A binder for this site on BnaA08g26380D, a protein from Brassica napus, has to cover greasy side chains while accommodating the lysines and exposed backbone that lie among them. Burying nonpolar surface is generally favorable, but burying a charge or a backbone amide without a partner carries a cost.

Target sequence: MEKEVGILGLYGMGGIGKTTLLKQINNKLLEKKDEFEVVIFVVVSQNLQVEKIQNEIGERLGLCGQAWEKKTQNEKASSICGALTRKRFVMLLDDIWRKVDLVEEIIGIPLPSPKNGSKVVFTTRSKNVCGRMGSHDLEVKQLDLLNAWELFRQKVREASVSDTSKYFVPQINKIVV

Starting design, a 78-residue minibinder: SEKEIKEKAKDRIKFFLKFFEKEKKNGNFPDKEEIEETIKKLKELLKNSDKTSIEELNEKLNEAINFYNVWVAMKKLQ

Computed backbone of the complex, before any changes:
């Protein structure tokens, strides 16, 4: 499958800092407001709710009110696509569990293209989702020297439990090298 | 052992230094001040690694990993 220009997937284990990385990318892209007209951050999660996502995107685009609420899913998708097609946008999608059909039929996010400079960035636990989305990918890793170190510290009676407790987050339990 | 853990940390510091020095030499980056400051911090960390606690090494290396991930992501989005 050919990878789509402007689609980037950030993959890695749950709790490894993918959402934080996505937020940092969001902040860097916002610093480039002269380059992007619209930057939208949406949490997707495991239970995909197309209408909820469409409503969140719509609010950011000024698509709201009684006329909007009466639209069908397909009509909302068309309105979102129409509003975004001629804009240089960034769509940040957090926590994708399966392929999200960005295209006009489901959510309404038009495919990014090199000519308009629009981007889609998402996080997922699975490299396979990156493949199904046709994205370029980046594996997110964290270094966990503390997990390997914990075994040695058991023999040395901890000098300060509070210092070590700030490094024992549940998701950091292996050395990622 | 602690020595083995610190040797792995040193190897990771050297990897990031090599990567960022190469990116700096290429000259096509938007964050010139950030990459230079990161290189400086990594050189100091490498120099002081034997004196630095594993907790501090882990913290500072993860700061470098975060910067690396943002950098790579932004380049892939170009």
């Amino acid at each position: 499958m050919e990878k789509e220009v402007g689609i980037l997937g950030l993959y890695g284990m749950g709790g490894i800092g993918k959402t934080t990385l996505l937020k940092q990318i969001n902040n860097k892209l916002l610093e480039k407001k002269d380059e992007f007209e619209v930057v939208i951050f949406v949490v997707v999660s495991q239970n995909l709710q197309v209408e909820k996502i469409q409503n969140e995107i719509g609010e950011r685009l000024g698509l709201c009110g009684q006329a909007w609420e009466k639209k069908t899913q397909n009509e909302k998708a068309s309105s979102i696509c129409g509003a975004l097609t001629r804009k240089r946008f960034v769509m940040l999608l957090d926590d994708i569990w399966r392929k999200v059909d960005l295209v006009e039929e489901i959510i309404g996010i038009p495919l990014p293209s090199p000519k308009n400079g629009s981007k889609v960035v998402f996080t997922t636990r699975s490299k396979n989702v990156c493949g199904r989305m046709g994205s370029h990918d980046l594996e997110v890793k964290q270094l966990d020297l503390l997990n390997a170190w914990e075994l040695f510290r058991q023999k040395v009676r901890e000098a300060s439990v509070s210092d070590t407790s700030k490094y024992f987050v549940p998701q950091i339990n292996k050395i990622v090298v | 052992s602690e020595k083995e853990i610190k040797e792995k940390a040193k190897d990771r510091i050297k990897f990031f230094l090599k990567f960022f020095e190469k990116e700096k030499k290429n000259g096509n980056f938007p964050d010139k001040e950030e990459i230079e400051e990161t290189i400086k911090k990594l050189k100091e960390l490498l120099k002081n690694s034997d004196k630095t606690s594993i907790e501090e090494l882990n913290e500072k290396l993860n700061e470098a990993i975060n910067f690396y991930n943002v950098w790579v992501a932004m380049k892939k989005l170009q």

The binder lays its third helix along the site, from target L145 and L146 past L143 to I25 and L8. Its first helix reaches target W149, and its D31 and E34 form salt bridges with target K28. Every structure here is computed, as is every verdict on whether an edit strengthens, weakens or maintains binding; nothing is measured.

## Mutant 1: V70L

V70L raises predicted affinity. In the binder's third helix, valine rests against target Q24 and K28, and leucine keeps both while reaching L21 and I25. The longer side chain probably fills this hydrophobic patch better. Binder I65, Y68 and N69 also gain contacts with target V140 or K141. This becomes the best design so far.

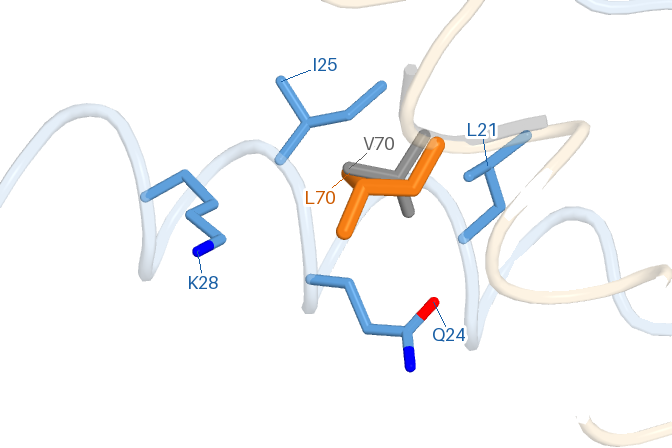
V70L beside target L21, Q24, I25 and K28, with the old side chain gray, the new one orange and the target's residues blue. In every panel, a dashed line is a polar contact in that particular model; a bond that most other predictions lack is treated as absent in the text.

## Mutant 2: E2D, V72I, L77K

With E2D, V72I and L77K, predicted affinity is far lower, and the edits are dropped. No reliable pose emerges. Beforehand, binder E2 touches target W149, V72 meets L138, and L77 nestles against L8, K119 and V121. A lysine among nonpolar residues and beside another lysine is a plausible culprit, though its effect is not isolated.

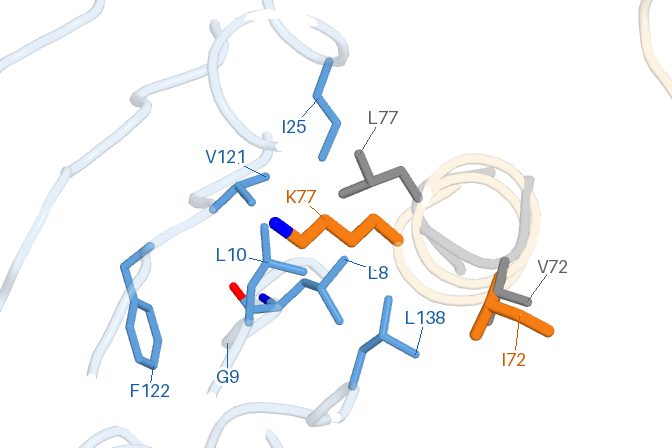
L77K and V72I laid onto the earlier pose, near target L8, V121 and L138.

## Mutant 3: N69W

Predicted affinity is lower with N69W, so asparagine stays. It contacts target L21 and V140 and hydrogen-bonds to the K141 backbone. Tryptophan spreads onto target L138 and E139 but loses that bond. The binder shifts, and its I5 and I54 leave target L145, suggesting that the ring fits only at the expense of packing elsewhere.

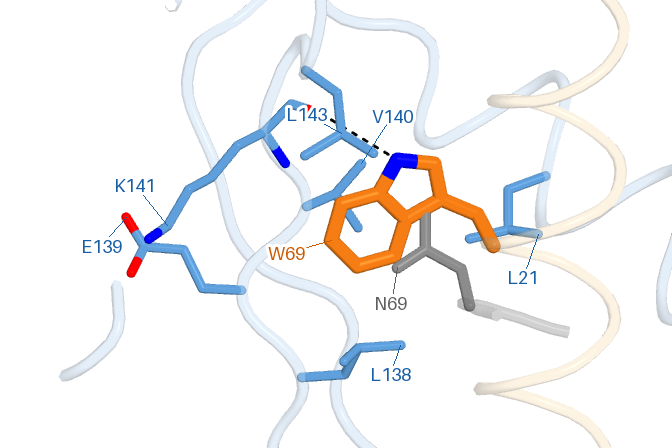
N69W with target L21 and L138 through K141.

## Mutant 4: E55D, I65P, L70Q

E55D, I65P and L70Q together give far lower predicted affinity and are discarded. The model cannot place this binder with confidence. Proline is likely to distort the third helix where I65 lies along target K141 to L143, and glutamine puts a polar group where L70 covers target L21 and I25. E55D also shortens the side chain resting on target L146.

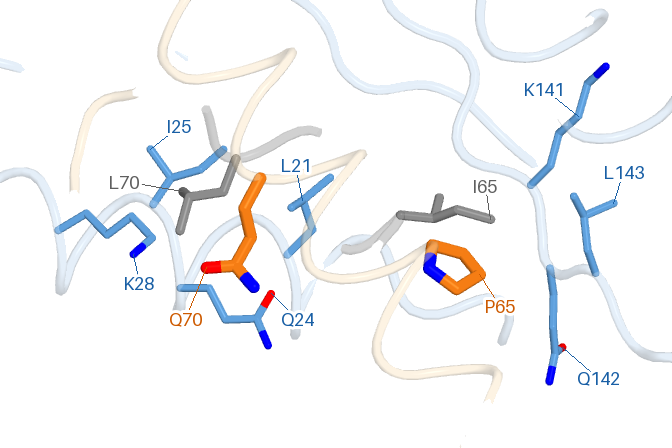
L70Q and I65P with target L21, I25 and K141 through L143.

## Mutant 5: E34T, A73M, L77E

The combination of E34T, A73M and L77E has much lower predicted affinity and is set aside. With no trustworthy pose, only the old contacts offer clues. Threonine cannot keep the salt bridge to target K28, methionine may crowd the spot where alanine meets target I25, and glutamate brings charge to target L8 and V121. Any of these could contribute.

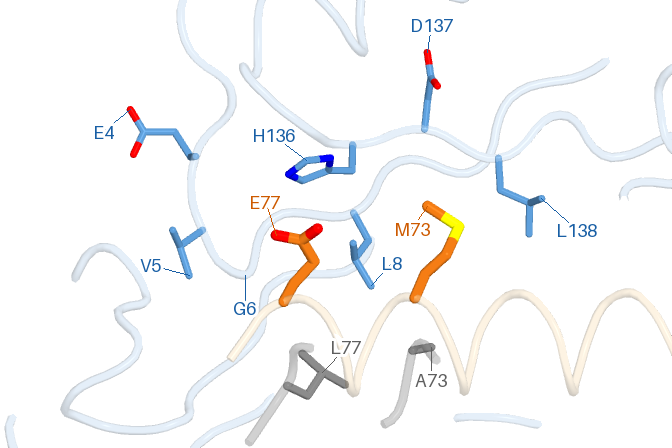
A73M and L77E with target L8, H136, D137 and L138.

## Mutant 6: E55L, I65A, M74E

For E55L, I65A and M74E, predicted affinity falls sharply, and none is kept. The pose is again uncertain. Leucine looks chemically compatible with target L146, but alanine offers little to cover target K141 to L143. Glutamate replaces a methionine lying on target I25 and K28, and pairing with that lysine may not repay the cost of burying a charge.

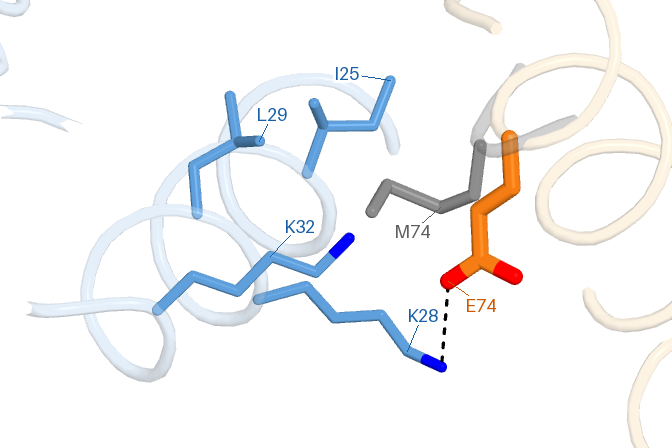
M74E with target I25, K28, L29 and K32.

## Mutant 7: N58F

N58F lowers predicted affinity and is not adopted. In the third helix, asparagine hydrogen-bonds to the backbone of target L145 and contacts L145 and L146. Phenylalanine meets target L143 and W149 instead, and the binder moves, pulling its E2 and I5 off the target. Despite the greasy surroundings, this position seems better served by a side chain that can bond to backbone.

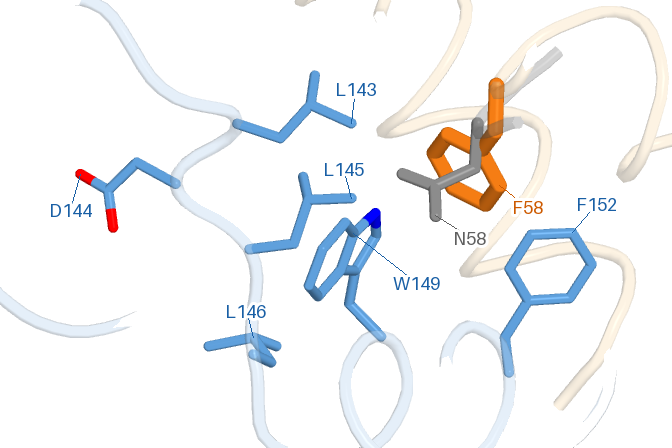
N58F with target L143, L145, L146 and W149.

## Mutant 8: S1R, I65T, M74I

S1R, I65T and M74I yield lower predicted affinity and are left behind. Arginine settles on target F152, which serine only brushes. Threonine, however, gives up target Q142 and L143 and merely grazes K141, while isoleucine keeps target K28 but loses I25. Thinner packing along the third helix probably outweighs the gain at the binder's N-terminus.

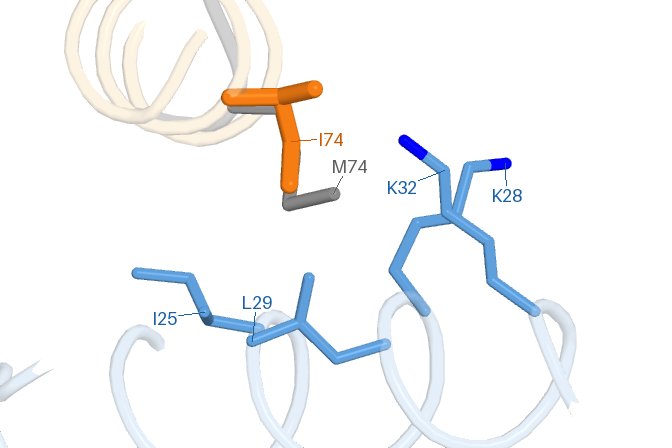
M74I with target I25, K28, L29 and K32.

## Mutant 9: F16Y, E34Q, L61N

Predicted affinity is essentially unchanged by F16Y, E34Q and L61N, and the best design so far stands. Neither side chain at binder position 16 holds a steady target contact. Q34 turns the salt bridge with target K28 into a hydrogen bond, and N61 still touches target L143. These substitutions appear tolerable together, even though the pose shifts and binder E2 and I5 lose contacts.

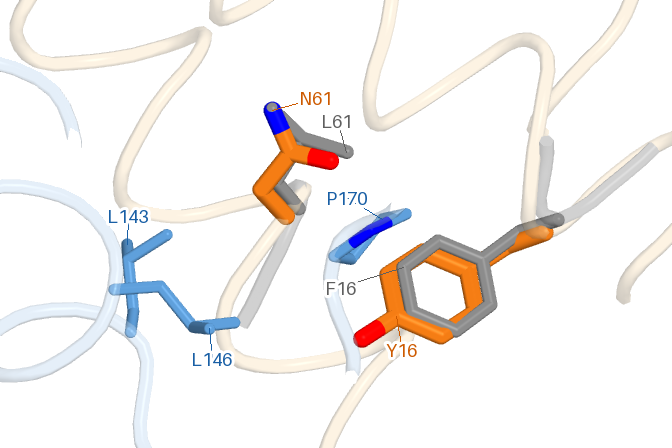
L61N and F16Y near target L143, L146 and P170, with the old binder laid onto the new pose.

## Mutant 10: I5D, I65E, V72M

With I5D, I65E and V72M, predicted affinity is lower, so all are dropped. E65 hydrogen-bonds to the backbone of target Q142 and L143, and M72 stays on target L138. But D5 abandons target L145 and W149, and binder I54 leaves them too as the pose shifts. The new bonds apparently fail to offset the lost hydrophobic contact.

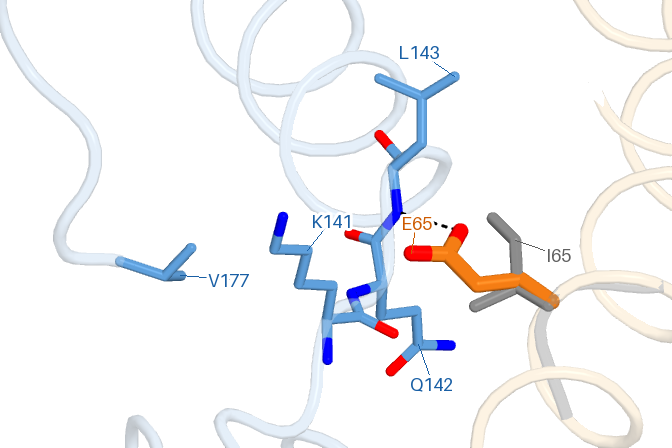
I65E with target K141, Q142, L143 and V177.

## Mutant 11: K8F, D11A, P30S

K8F, D11A and P30S give higher predicted affinity, making this the best design so far. None of the old residues engages the target steadily, nor do A11 and S30. F8, on the first helix, now lies against target L145, A148 and W149. Binder E4 joins it on W149 as E2 and I54 withdraw. The aromatic ring is the likeliest contributor, though the other edits could help indirectly.

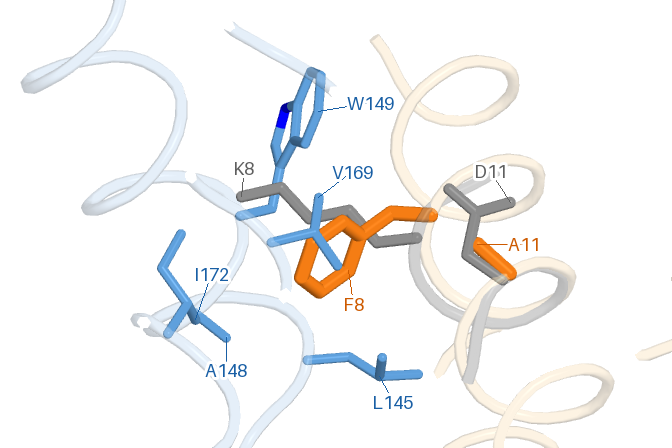
K8F and D11A near target L145, A148, W149 and I172, with the old binder laid onto the new pose.

## Mutant 12: N58Q, I65L, N69Q

Predicted affinity is higher with N58Q, I65L and N69Q, and all carry forward into the best design so far. The glutamines preserve the hydrogen bonds to the backbone of target L145 and K141. Q58 adds contact with target L143 and D144, Q69 lets go of L21, and L65 trades K141 and L143 for Q142. Binder R12, F15 and Y68 gain target V176 or V177, so the benefit may come from broader coverage with the backbone bonds intact.

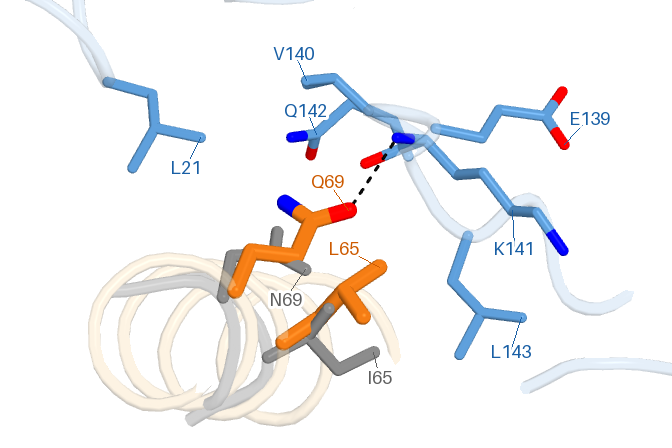
N69Q and I65L with target L21 and V140 through L143.

## Mutant 13: L57Y, V72L, L77H

L57Y, V72L and L77H leave predicted affinity far lower and are not retained. Y57 only skims target L145, as leucine does, and L72 loses a faint contact with target L138. H77 moves to target H136, forfeiting L8, V121 and the backbone hydrogen bond to K119. The shifted binder gains salt bridges, but its F8 and R12 leave target V176. Losing leucine 77 plausibly unseats the helix end.

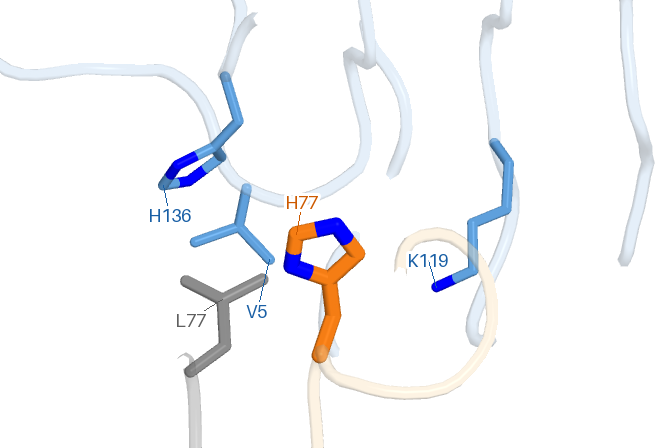
L77H near target V5, K119 and H136, with the old binder laid onto the new pose.

## Mutant 14: F8Q, N62E, L65Y

The mutant carrying F8Q, N62E and L65Y has lower predicted affinity and is set aside. By now binder F8 sits among target A148, W149, F152, I172 and V176, and glutamine leaves this cluster as the pose shifts. E62 loses asparagine's hydrogen bond to the target L143 backbone. Y65 adds packing and a bond to the target K141 backbone, apparently too little to compensate.

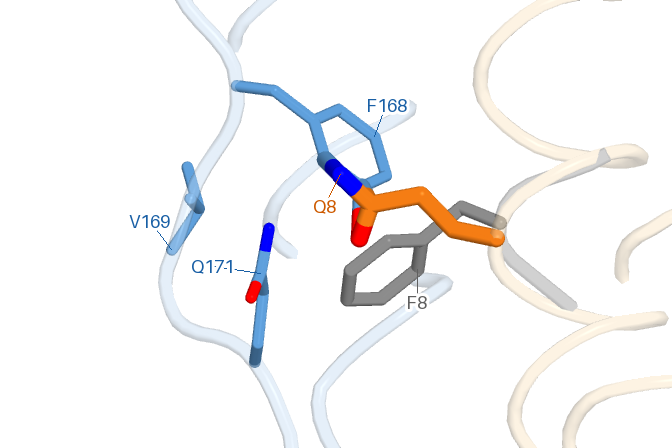
F8Q near target F168, V169 and Q171, with the old binder laid onto the new pose.

## Mutant 15: F8V, Q58N, Q69H

F8V, Q58N and Q69H leave predicted affinity about level, and the best design so far is kept. Valine covers less than phenylalanine but finds target F168 and I172. N58 hydrogen-bonds to the backbone of target L143 and L145, while H69 keeps the K141 bond and reaches L21. A smaller nonpolar residue at position 8 thus seems workable, at least with these partners.

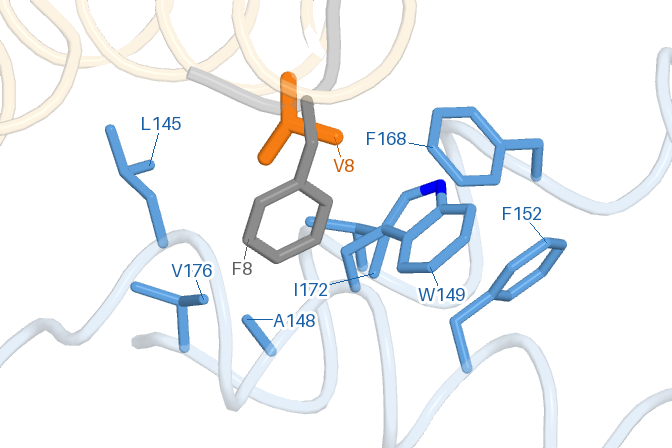
F8V with target W149, F152, F168 and I172.

## The resulting design

Mutant 12 is the best overall, combining K8F, D11A, P30S, N58Q, I65L, N69Q and V70L. Its predicted affinity is far higher than the starting design's, and its interface is modelled with confidence.

Final sequence: SEKEIKEFAKARIKFFLKFFEKEKKNGNFSDKEEIEETIKKLKELLKNSDKTSIEELQEKLNEALNFYQLWVAMKKLQ

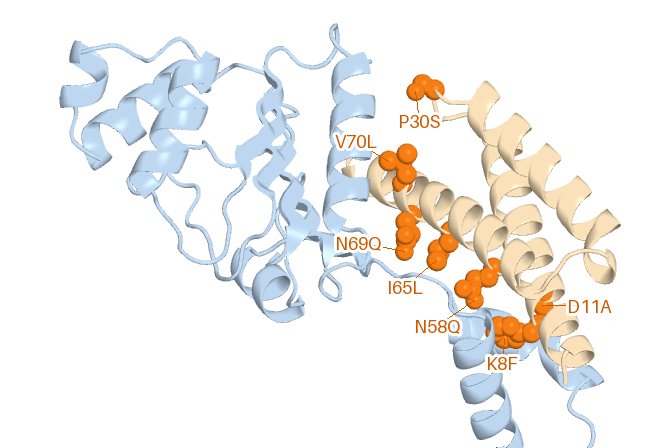
The whole final complex, with the target pale blue, the binder pale orange and side chains that differ from the start as orange spheres.

## What this target wants

The predictions favor nonpolar packing on either side of a run of hydrogen bonds to target backbone. On one side, binder L70, A73 and M74 cover the helix around target I25, and L77 rests on target L8 and V121. On the other, a nonpolar residue at binder position 8, phenylalanine or possibly valine, meets the cluster around target W149 and I172, flanked by I5, R12 and F15.

In between, binder positions 58, 62 and 69 suit side chains that bond to the backbone of target L145, L143 and K141, respectively. Amides serve at each, and histidine appears acceptable at 69. Binder position 65 does well with leucine or isoleucine, and D31 and E34 pair with target K28, although glutamine seems tolerable at 34.

The predictions disfavor phenylalanine at binder position 58 and tryptophan at 69, each tested alone. On evidence from combined edits, they also argue against charged or polar replacements at 5, 8, 70, 74 and 77, and against proline or a small side chain at 65. Only leucine at 70 shows a predicted gain as a single edit.